Designing a minibinder against an ArnR1-like winged helix-turn-helix domain-containing protein

The target, an ArnR1-like winged helix-turn-helix domain-containing protein, had this sequence: MPRRTSIDLYAETLQVLRAKGGAERITKLSYGVGVPVDRLKTLLQRLAKAGLIRVEEKEEGTLYILTPRGVEFLKAYWKMKSFLSTLEEQ

The starting binder was: MEEFLILLEVIKEDIESKKDDKDKRLKRIVLKFVRKAIRRIRSSESGEESEIIYLQIVVILFAFYKRVN

Predicted starting complex, target first:
Amino acid sequence: MPRRTSIDLYAETLQVLRAKGGAERITKLSYGVGVPVDRLKTLLQRLAKAGLIRVEEKEEGTLYILTPRGVEFLKAYWKMKSFLSTLEEQ
Amino acid sequence: MEEFLILLEVIKEDIESKKDDKDKRLKRIVLKFVRKAIRRIRSSESGEESEIIYLQIVVILFAFYKRVN
């Protein structure tokens, strides 16, 4: 029964961004990740600070964009989780 | 291999951002190992170390990270 750590939430958010074509707005991300907007804002700030996303201010609102560094994070995360799944013997 | 560095750096920053006194000693130990892992991967000149070795390091560190969170 896994709890979502911060790292898990980062990966899930980036995964939703990737599925949406690499760029999305906070309300659709909030729906896709299952996290209220207020919490997601904090998470998105951390992702931007780590360089996993970048933020573009547009007339229609803020756009959050998956970076190549964020894609590489996802690759490592998936490899890690796949290996953990093999070890956990569920 | 740069992907594992990115993951480790994010884990490191997450641990550093949380100041919970209960797990302070364990967090310092985990943080020390994360930093060593980053140095090892960065200094791998030959590329002879396999992806499997890096994966094992990351998995072990993530397991410890999960136990303190």
């Amino acid at each position: 029964m896994p709890r979502r750590t911060s790292i898990d939430l980062y990966a899930e958010t980036l995964q939703v961004l990737r599925a949406k074509g690499g760029a999305e707005r906070i309300t659709k991300l909030s729906y896709g990740v299952g996290v209220p907007v207020d919490r997601l804002k904090t998470l998105l700030q951390r992702l931007a600070k780590a360089g996993l996303i970048r933020v573009e201010e547009k007339e229609e609102g803020t756009l959050y964009i998956l970076t190549p560094r964020g894609v590489e994070f996802l690759k490592a995360y998936w490899k890690m989780k796949s290996f953990l799944s093999t070890l956990e013997e569920q | 291999m740069e992907e594992f560095l990115i993951l480790l750096e994010v884990i490191k920053e997450d641990i550093e951002s949380k100041k919970d006194d209960k797990d302070k000693r364990l967090k310092r130990i985990v943080l020390k190992f994360v930093r060593k892992a980053i140095r090892r991967i960065r200094s791998s000149e030959s590329g002879e170390e396999s992806e499997i070795i890096y994966l094992q390091i990351v998995v072990i560190l993530f397991a410890f990270y999960k136990r303190v969170n």

All structures and binding outcomes described here were computed rather than measured.

The first mutant combined E3K, I6N and L7K in the binder's first helix, and it was predicted to be strongly deleterious. No reliable complex could be modelled. In the starting design, which served as the reference, binder E3 had formed a salt bridge with target K79, I6 had rested against target R69, E72 and F73, and L7 against target F73 and A76. Putting polar side chains on this hydrophobic patch was a plausible cause, although the edits could not be judged separately.

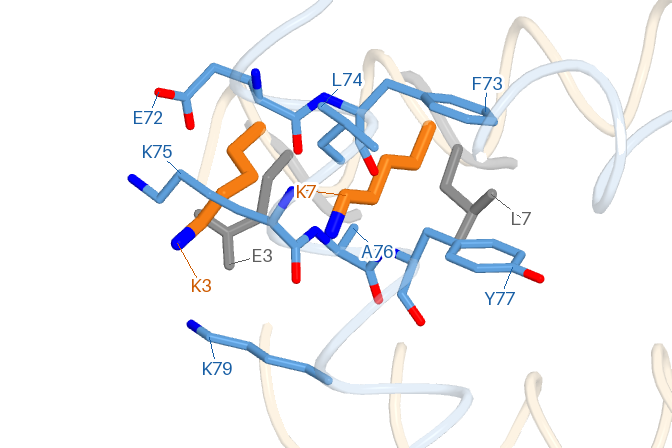
E3K and L7K laid onto the reference pose near target E72, F73, A76 and K79, with old side chains in gray, new ones in orange and target residues in blue. Dashes in these pictures mark polar contacts in a single prediction; a bond that most other predictions lack is treated as absent in the text.

F4Y, also in the first helix, was predicted to be strongly beneficial. The phenylalanine had touched target A76 and K79. Tyrosine left A76 but stayed against K79 and hydrogen bonded to it, a natural pairing of a ring with a hydroxyl and a long side chain ending in an amine. Elsewhere, binder L7 reached target Y77 and binder Y54 bonded to the backbone of target A76, while binder E3 lost its salt bridge. The gain may therefore have reflected a wider adjustment of the interface. This mutant became the reference.

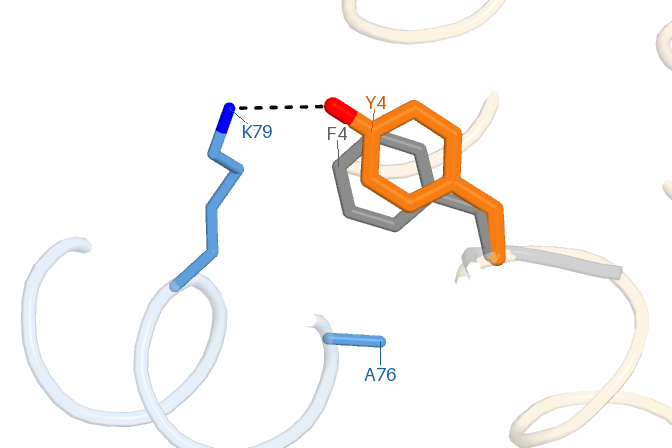
F4Y with target A76 and K79.

Further along that helix, I11Q was predicted to be strongly deleterious, leaving no dependable pose. Binder I11 had lain against target I7. The polar amide of glutamine was probably a poor partner for that purely hydrocarbon side chain.

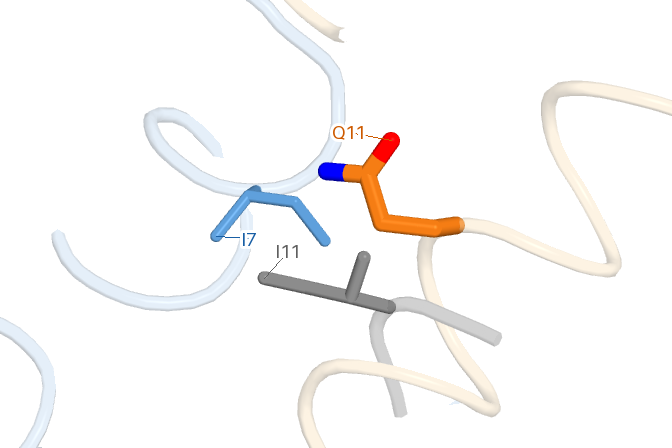
I11Q laid onto the reference pose beside target I7.

The next mutant carried I6Q in the first helix with E51I and Y65F in the third. The prediction was strongly deleterious, and the binder's placement was uncertain. Binder I6 had covered target F73 and its neighbors, E51 had made a salt bridge with target K79, and Y65 had touched target T5. Lost hydrophobic packing and a lost charge pair were both possible explanations.

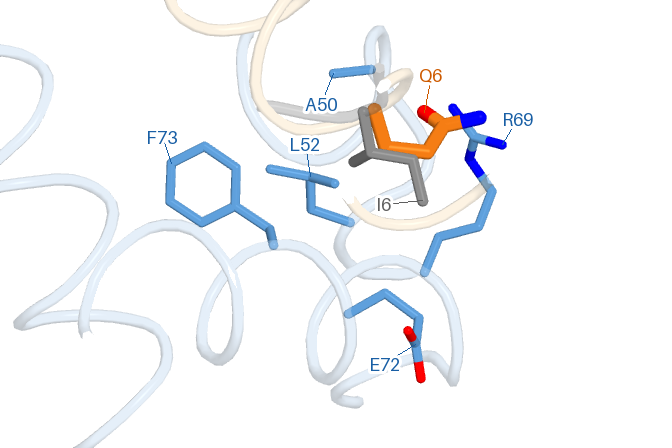
I6Q laid onto the reference pose near target L52, R69, E72 and F73.

Q56K, in the third helix, was predicted to be neutral. Neither glutamine nor lysine made a lasting contact with the target, which probably explained why the added charge was tolerated. Binder F62 picked up a contact with target E88, but the reference was retained.

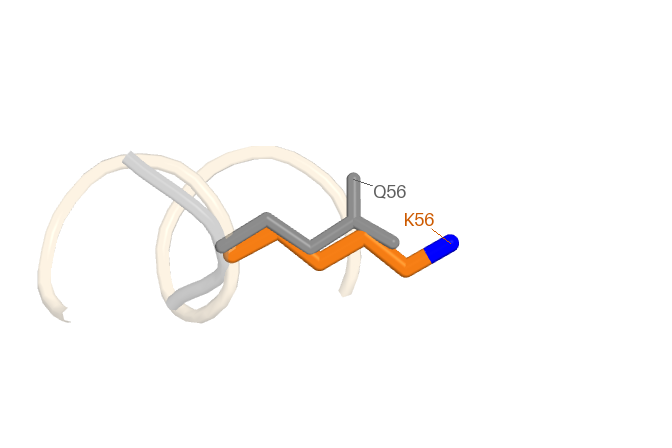
Q56K, with no target residue close enough to be drawn.

For Y54F, in the same helix, the prediction was also neutral. Binder Y54 had packed against target A76 and M80 and hydrogen bonded to the A76 backbone. Phenylalanine kept the packing without the bond, suggesting that the hydroxyl contributed little. The edit was not carried forward.

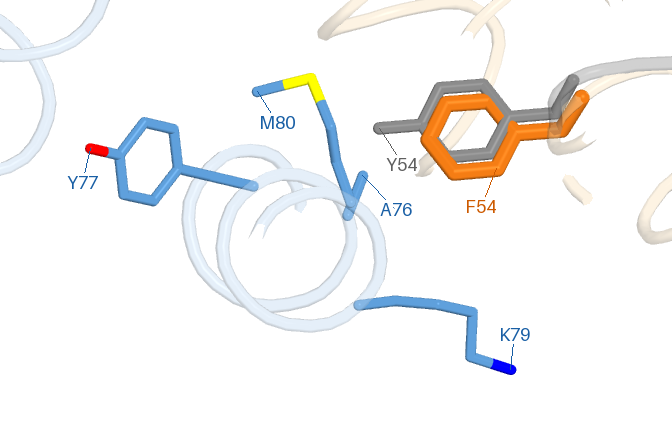
Y54F with target A76, Y77, K79 and M80.

Y54V, at the same position, was predicted to be deleterious. The short valine held no consistent contact with the target, and binder E51 lost its salt bridge to target K79, although binder E3 regained one. Read alongside Y54F, this suggested that position 54 needed the reach of a ring to cover target A76 and M80.

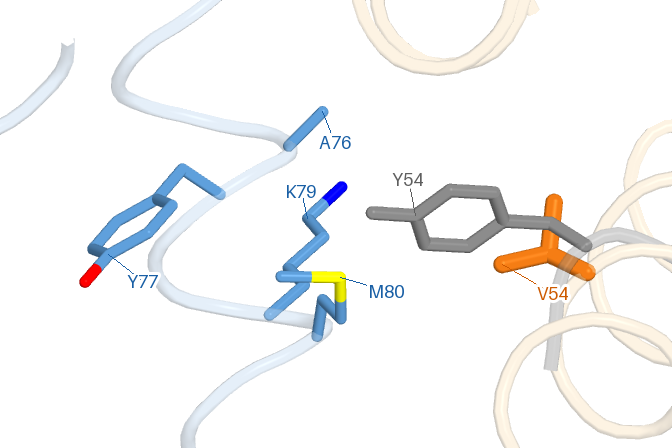
Y54V with target A76, Y77, K79 and M80.

Back in the first helix, E3Y came out as deleterious in the prediction. Binder E3 had sat against target E72 and A76, close to the like charge of E72. Tyrosine removed that apparent repulsion and also touched target K75, so the local contacts did not explain the result. The loss of packing between binder Y54 and target M80 may have contributed.

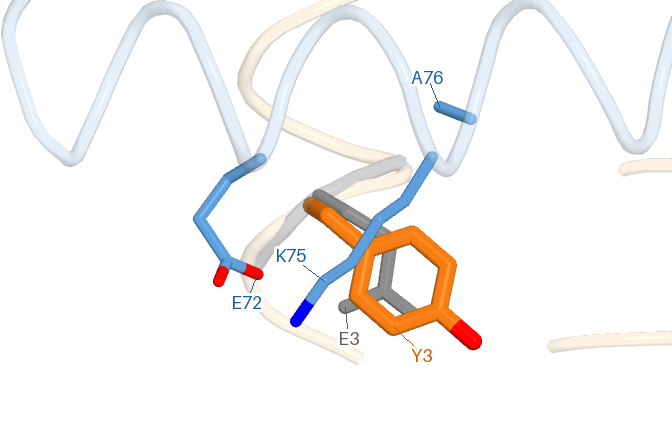
E3Y with target E72, K75 and A76.

Together, V10F, D14Q and Y54F were predicted to be deleterious. Binder V10 had touched target Y10 and F73, and phenylalanine extended to target I7, L47, A50 and L52 as well. Binder D14 had hydrogen bonded to target S6 and touched I7, whereas glutamine turned to target Y10. Binder F54 again packed without the backbone bond. Since Y54F alone had been neutral, suspicion fell on the other edits or on the combination. A broader contact surface had not ensured a better prediction.

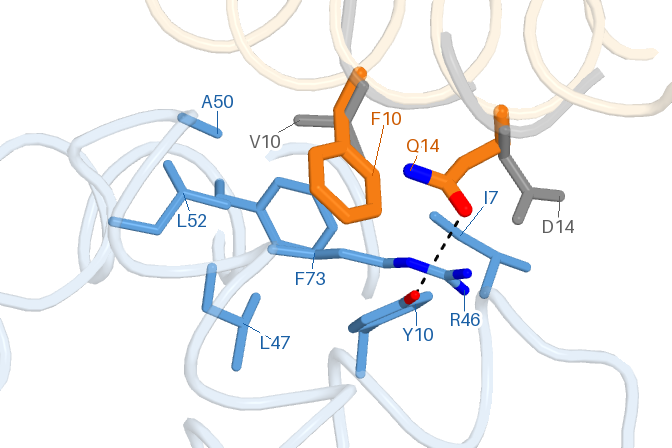
V10F and D14Q with target I7, Y10, R46, L47, A50, L52 and F73.

N69E changed the binder's final residue, in the loop after the third helix, and was predicted to be beneficial. Asparagine had only grazed target T5. The longer glutamate lay against T5 and hydrogen bonded to target S6, including its backbone. S6 lies at the start of a target helix, where free backbone amides often welcome a carboxylate. Binder V10 also gained target L52, and binder D14 gained packing and a hydrogen bond with target Y10. This mutant became the reference, now carrying F4Y and N69E.

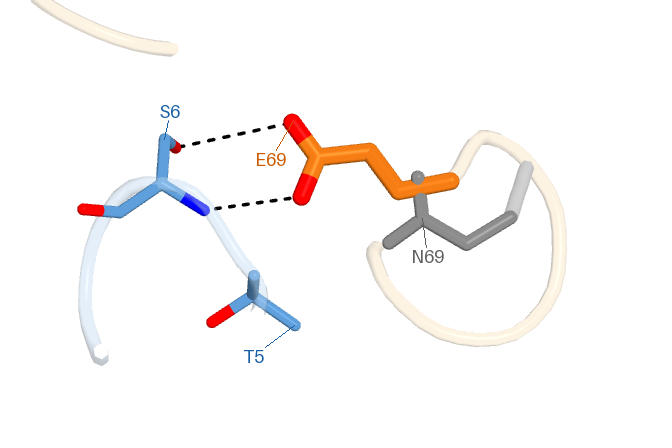
N69E with target T5 and S6.

The combination of L55F, V59A and E69I was predicted to be neutral. In the third helix, binder F55 kept the leucine's contact with target F83 and added K79, while binder A59 still touched F83 as valine had. Binder I69 gave up the glutamate's bonds to target S6, settling instead against target M80 and L84 and making a backbone hydrogen bond to target K81. Hydrophobic gains may have offset polar losses, but no edit was isolated. The reference stayed unchanged.

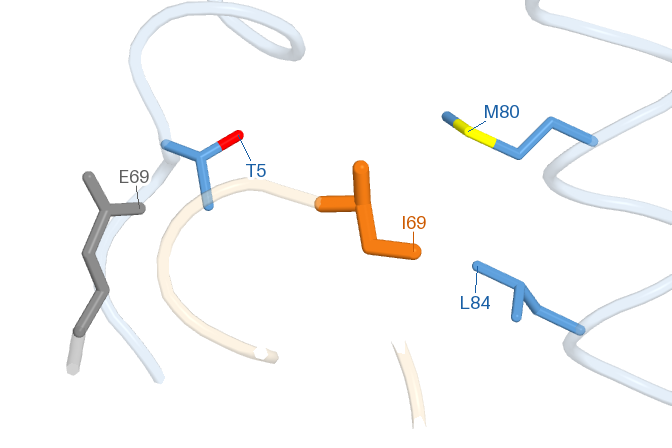
E69I with target T5, M80 and L84, the old binder laid onto the new pose.

D14Q by itself was predicted to be strongly deleterious, and no convincing complex emerged. In this reference, binder D14 had hydrogen bonded to target S6 and Y10, packed against target I7 and Y10, and formed a salt bridge with target R46. Glutamine is longer and uncharged, so either difference could have upset this network. The same edit had retained a pose in the earlier combination, which suggested that its cost depended on the surrounding sequence.

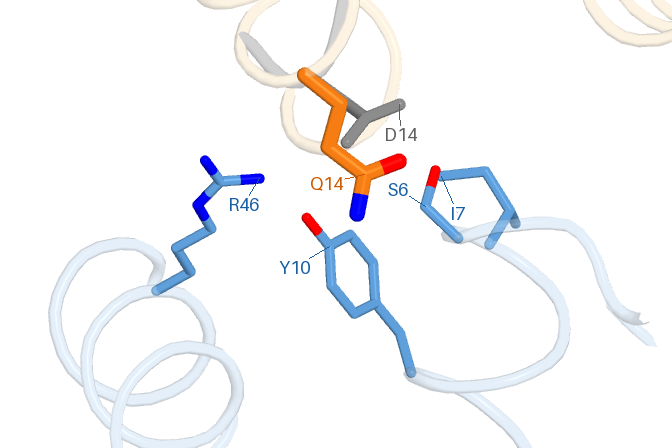
D14Q laid onto the reference pose near target S6, I7, Y10 and R46.

With L7E, the prediction was strongly deleterious and the pose could not be trusted. Binder L7 had nestled against target F73, A76 and Y77. Burying a carboxylate among these uncharged side chains would mean stripping away its water with little compensation. The result fit the earlier loss with the mutant containing L7K.

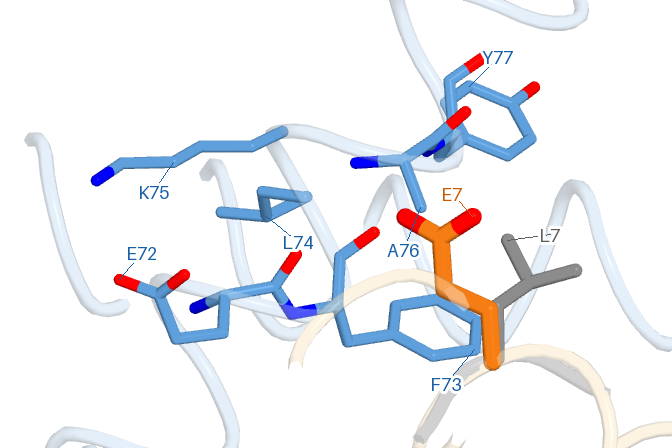
L7E laid onto the reference pose near target F73, A76 and Y77.

D14E was predicted to be strongly deleterious. Glutamate preserved the aspartate's salt bridge with target R46 and its interactions with target Y10, but lost target S6 and I7. Binder V10, Y65 and E69 also lost packing against target L52, I7 and T5, respectively. Charge alone was thus insufficient. Glutamate and glutamine are both one methylene longer than aspartate, so side-chain length was the simplest explanation for both results.

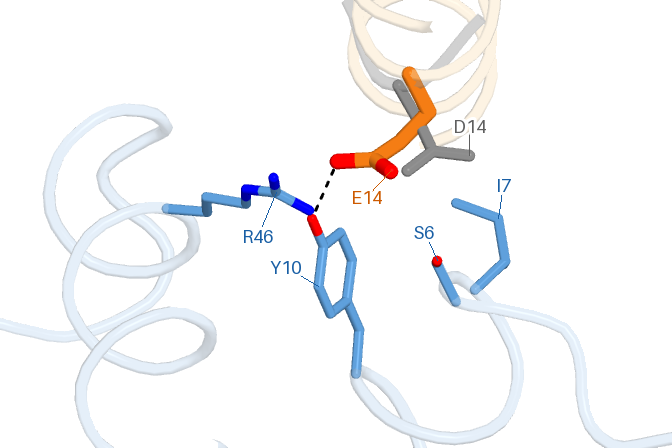
D14E with target S6, I7, Y10 and R46.

Tested alone, I6Q was predicted to be strongly deleterious, with no credible bound arrangement. Binder I6 had packed against target R69, E72 and F73. Although R69 and E72 end in charges, their hydrocarbon stems and the F73 ring probably offered a surface better suited to isoleucine than to an amide. This agreed with the earlier mutants containing I6N or I6Q.

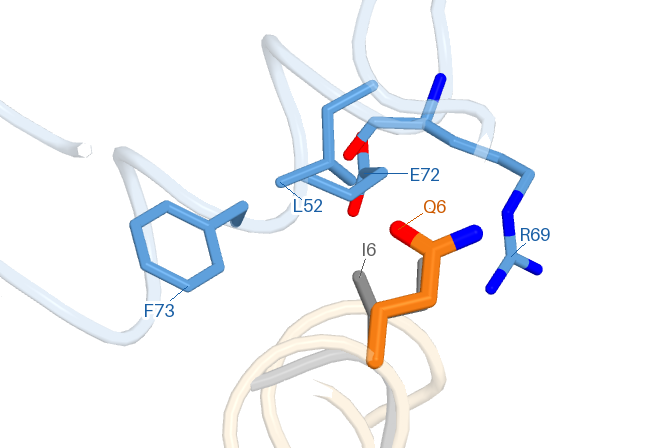
I6Q laid onto the reference pose near target L52, R69, E72 and F73.

A mutant joining L7F in the first helix with V58A and F62I in the third was predicted to be beneficial. Binder F7 kept the leucine's contacts with target F73, A76 and Y77 and added target I7. Binder A58 retained the valine's contact with target M80 but released L84, and binder position 62 shifted from target L84 to I7 and M80. Elsewhere, binder V10 traded target Y10 for A50, binder I11 reached target F73, and binder Y4 lost its hydrogen bond to target K79. A larger residue on one helix and smaller ones on the other may have fitted the hydrophobic surface better, but no single edit could be credited. This mutant became the reference.

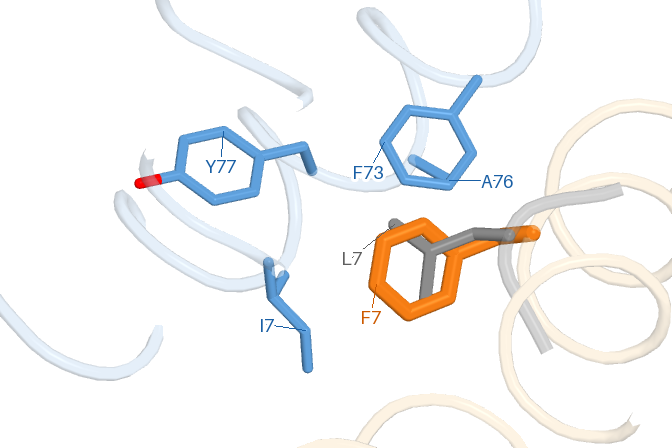
L7F with target I7, F73, A76 and Y77.

On this background, V10F was predicted to be neutral. Binder V10 had touched target A50, L52 and F73, and phenylalanine added target Y10, R46 and L47. Binder D14 regained its salt bridge with target R46, but binder Y4 lost its packing on target K79 and binder I11 left target F73. The site apparently had room for a ring, with gains and losses roughly balancing. The edit was not kept.

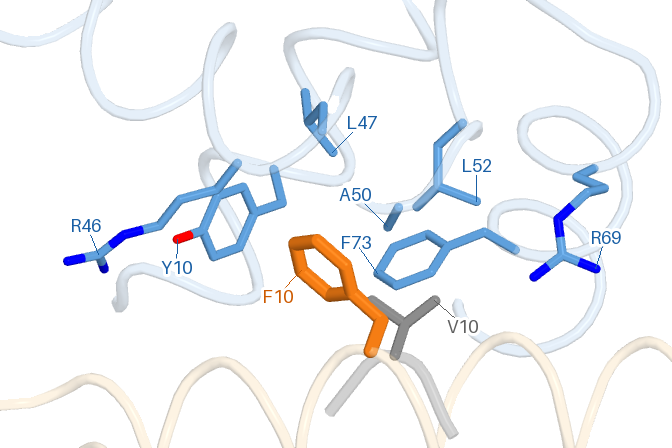
V10F with target Y10, R46, L47, A50, L52 and F73.

The best design overall carried F4Y, L7F, V58A, F62I and N69E. Its complex was modelled with confidence, and its predicted binding was far better than that of the starting design.

Its sequence was: MEEYLIFLEVIKEDIESKKDDKDKRLKRIVLKFVRKAIRRIRSSESGEESEIIYLQIAVILIAFYKRVE

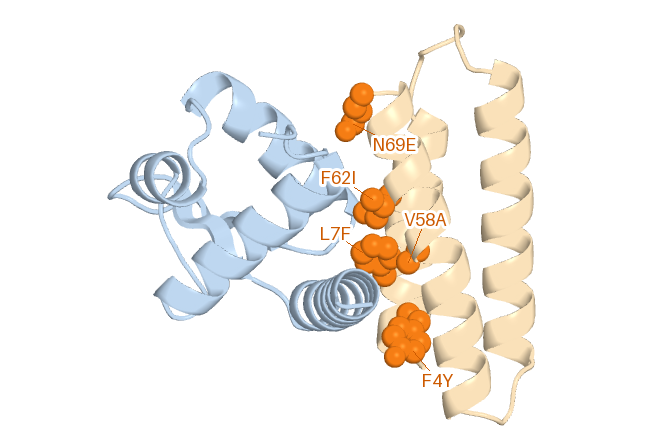
The whole final complex, with the target in pale blue, the binder in pale orange and the side chains that differ from the start as orange spheres.

For this target, the predictions favored a hydrophobic center supplied by the binder's first and third helices. Binder positions 6, 7, 10 and 11 needed to cover the surface around target I7, F73, A76 and Y77, with isoleucine at 6 and 11, leucine or phenylalanine at 7, and valine or phenylalanine at 10. Position 54 did best with an aromatic ring over target A76 and M80, with or without a hydroxyl. Nonpolar residues at binder positions 55, 58, 59 and 62 covered target M80, F83 and I7, and the smaller A58 and I62 were favored as a set with F7.

Around that center, the predictions favored tyrosine at binder position 4 beside target K79, the short aspartate at 14 beside target Y10, and glutamate over asparagine at 69 beside target S6. Binder E51 kept a salt bridge with target K79, though its contribution was never isolated, and position 56 tolerated lysine. The changes to avoid were polar or charged residues at binder positions 6, 7 and 11, a longer side chain at 14, a short one at 54, and tyrosine in place of glutamate at 3.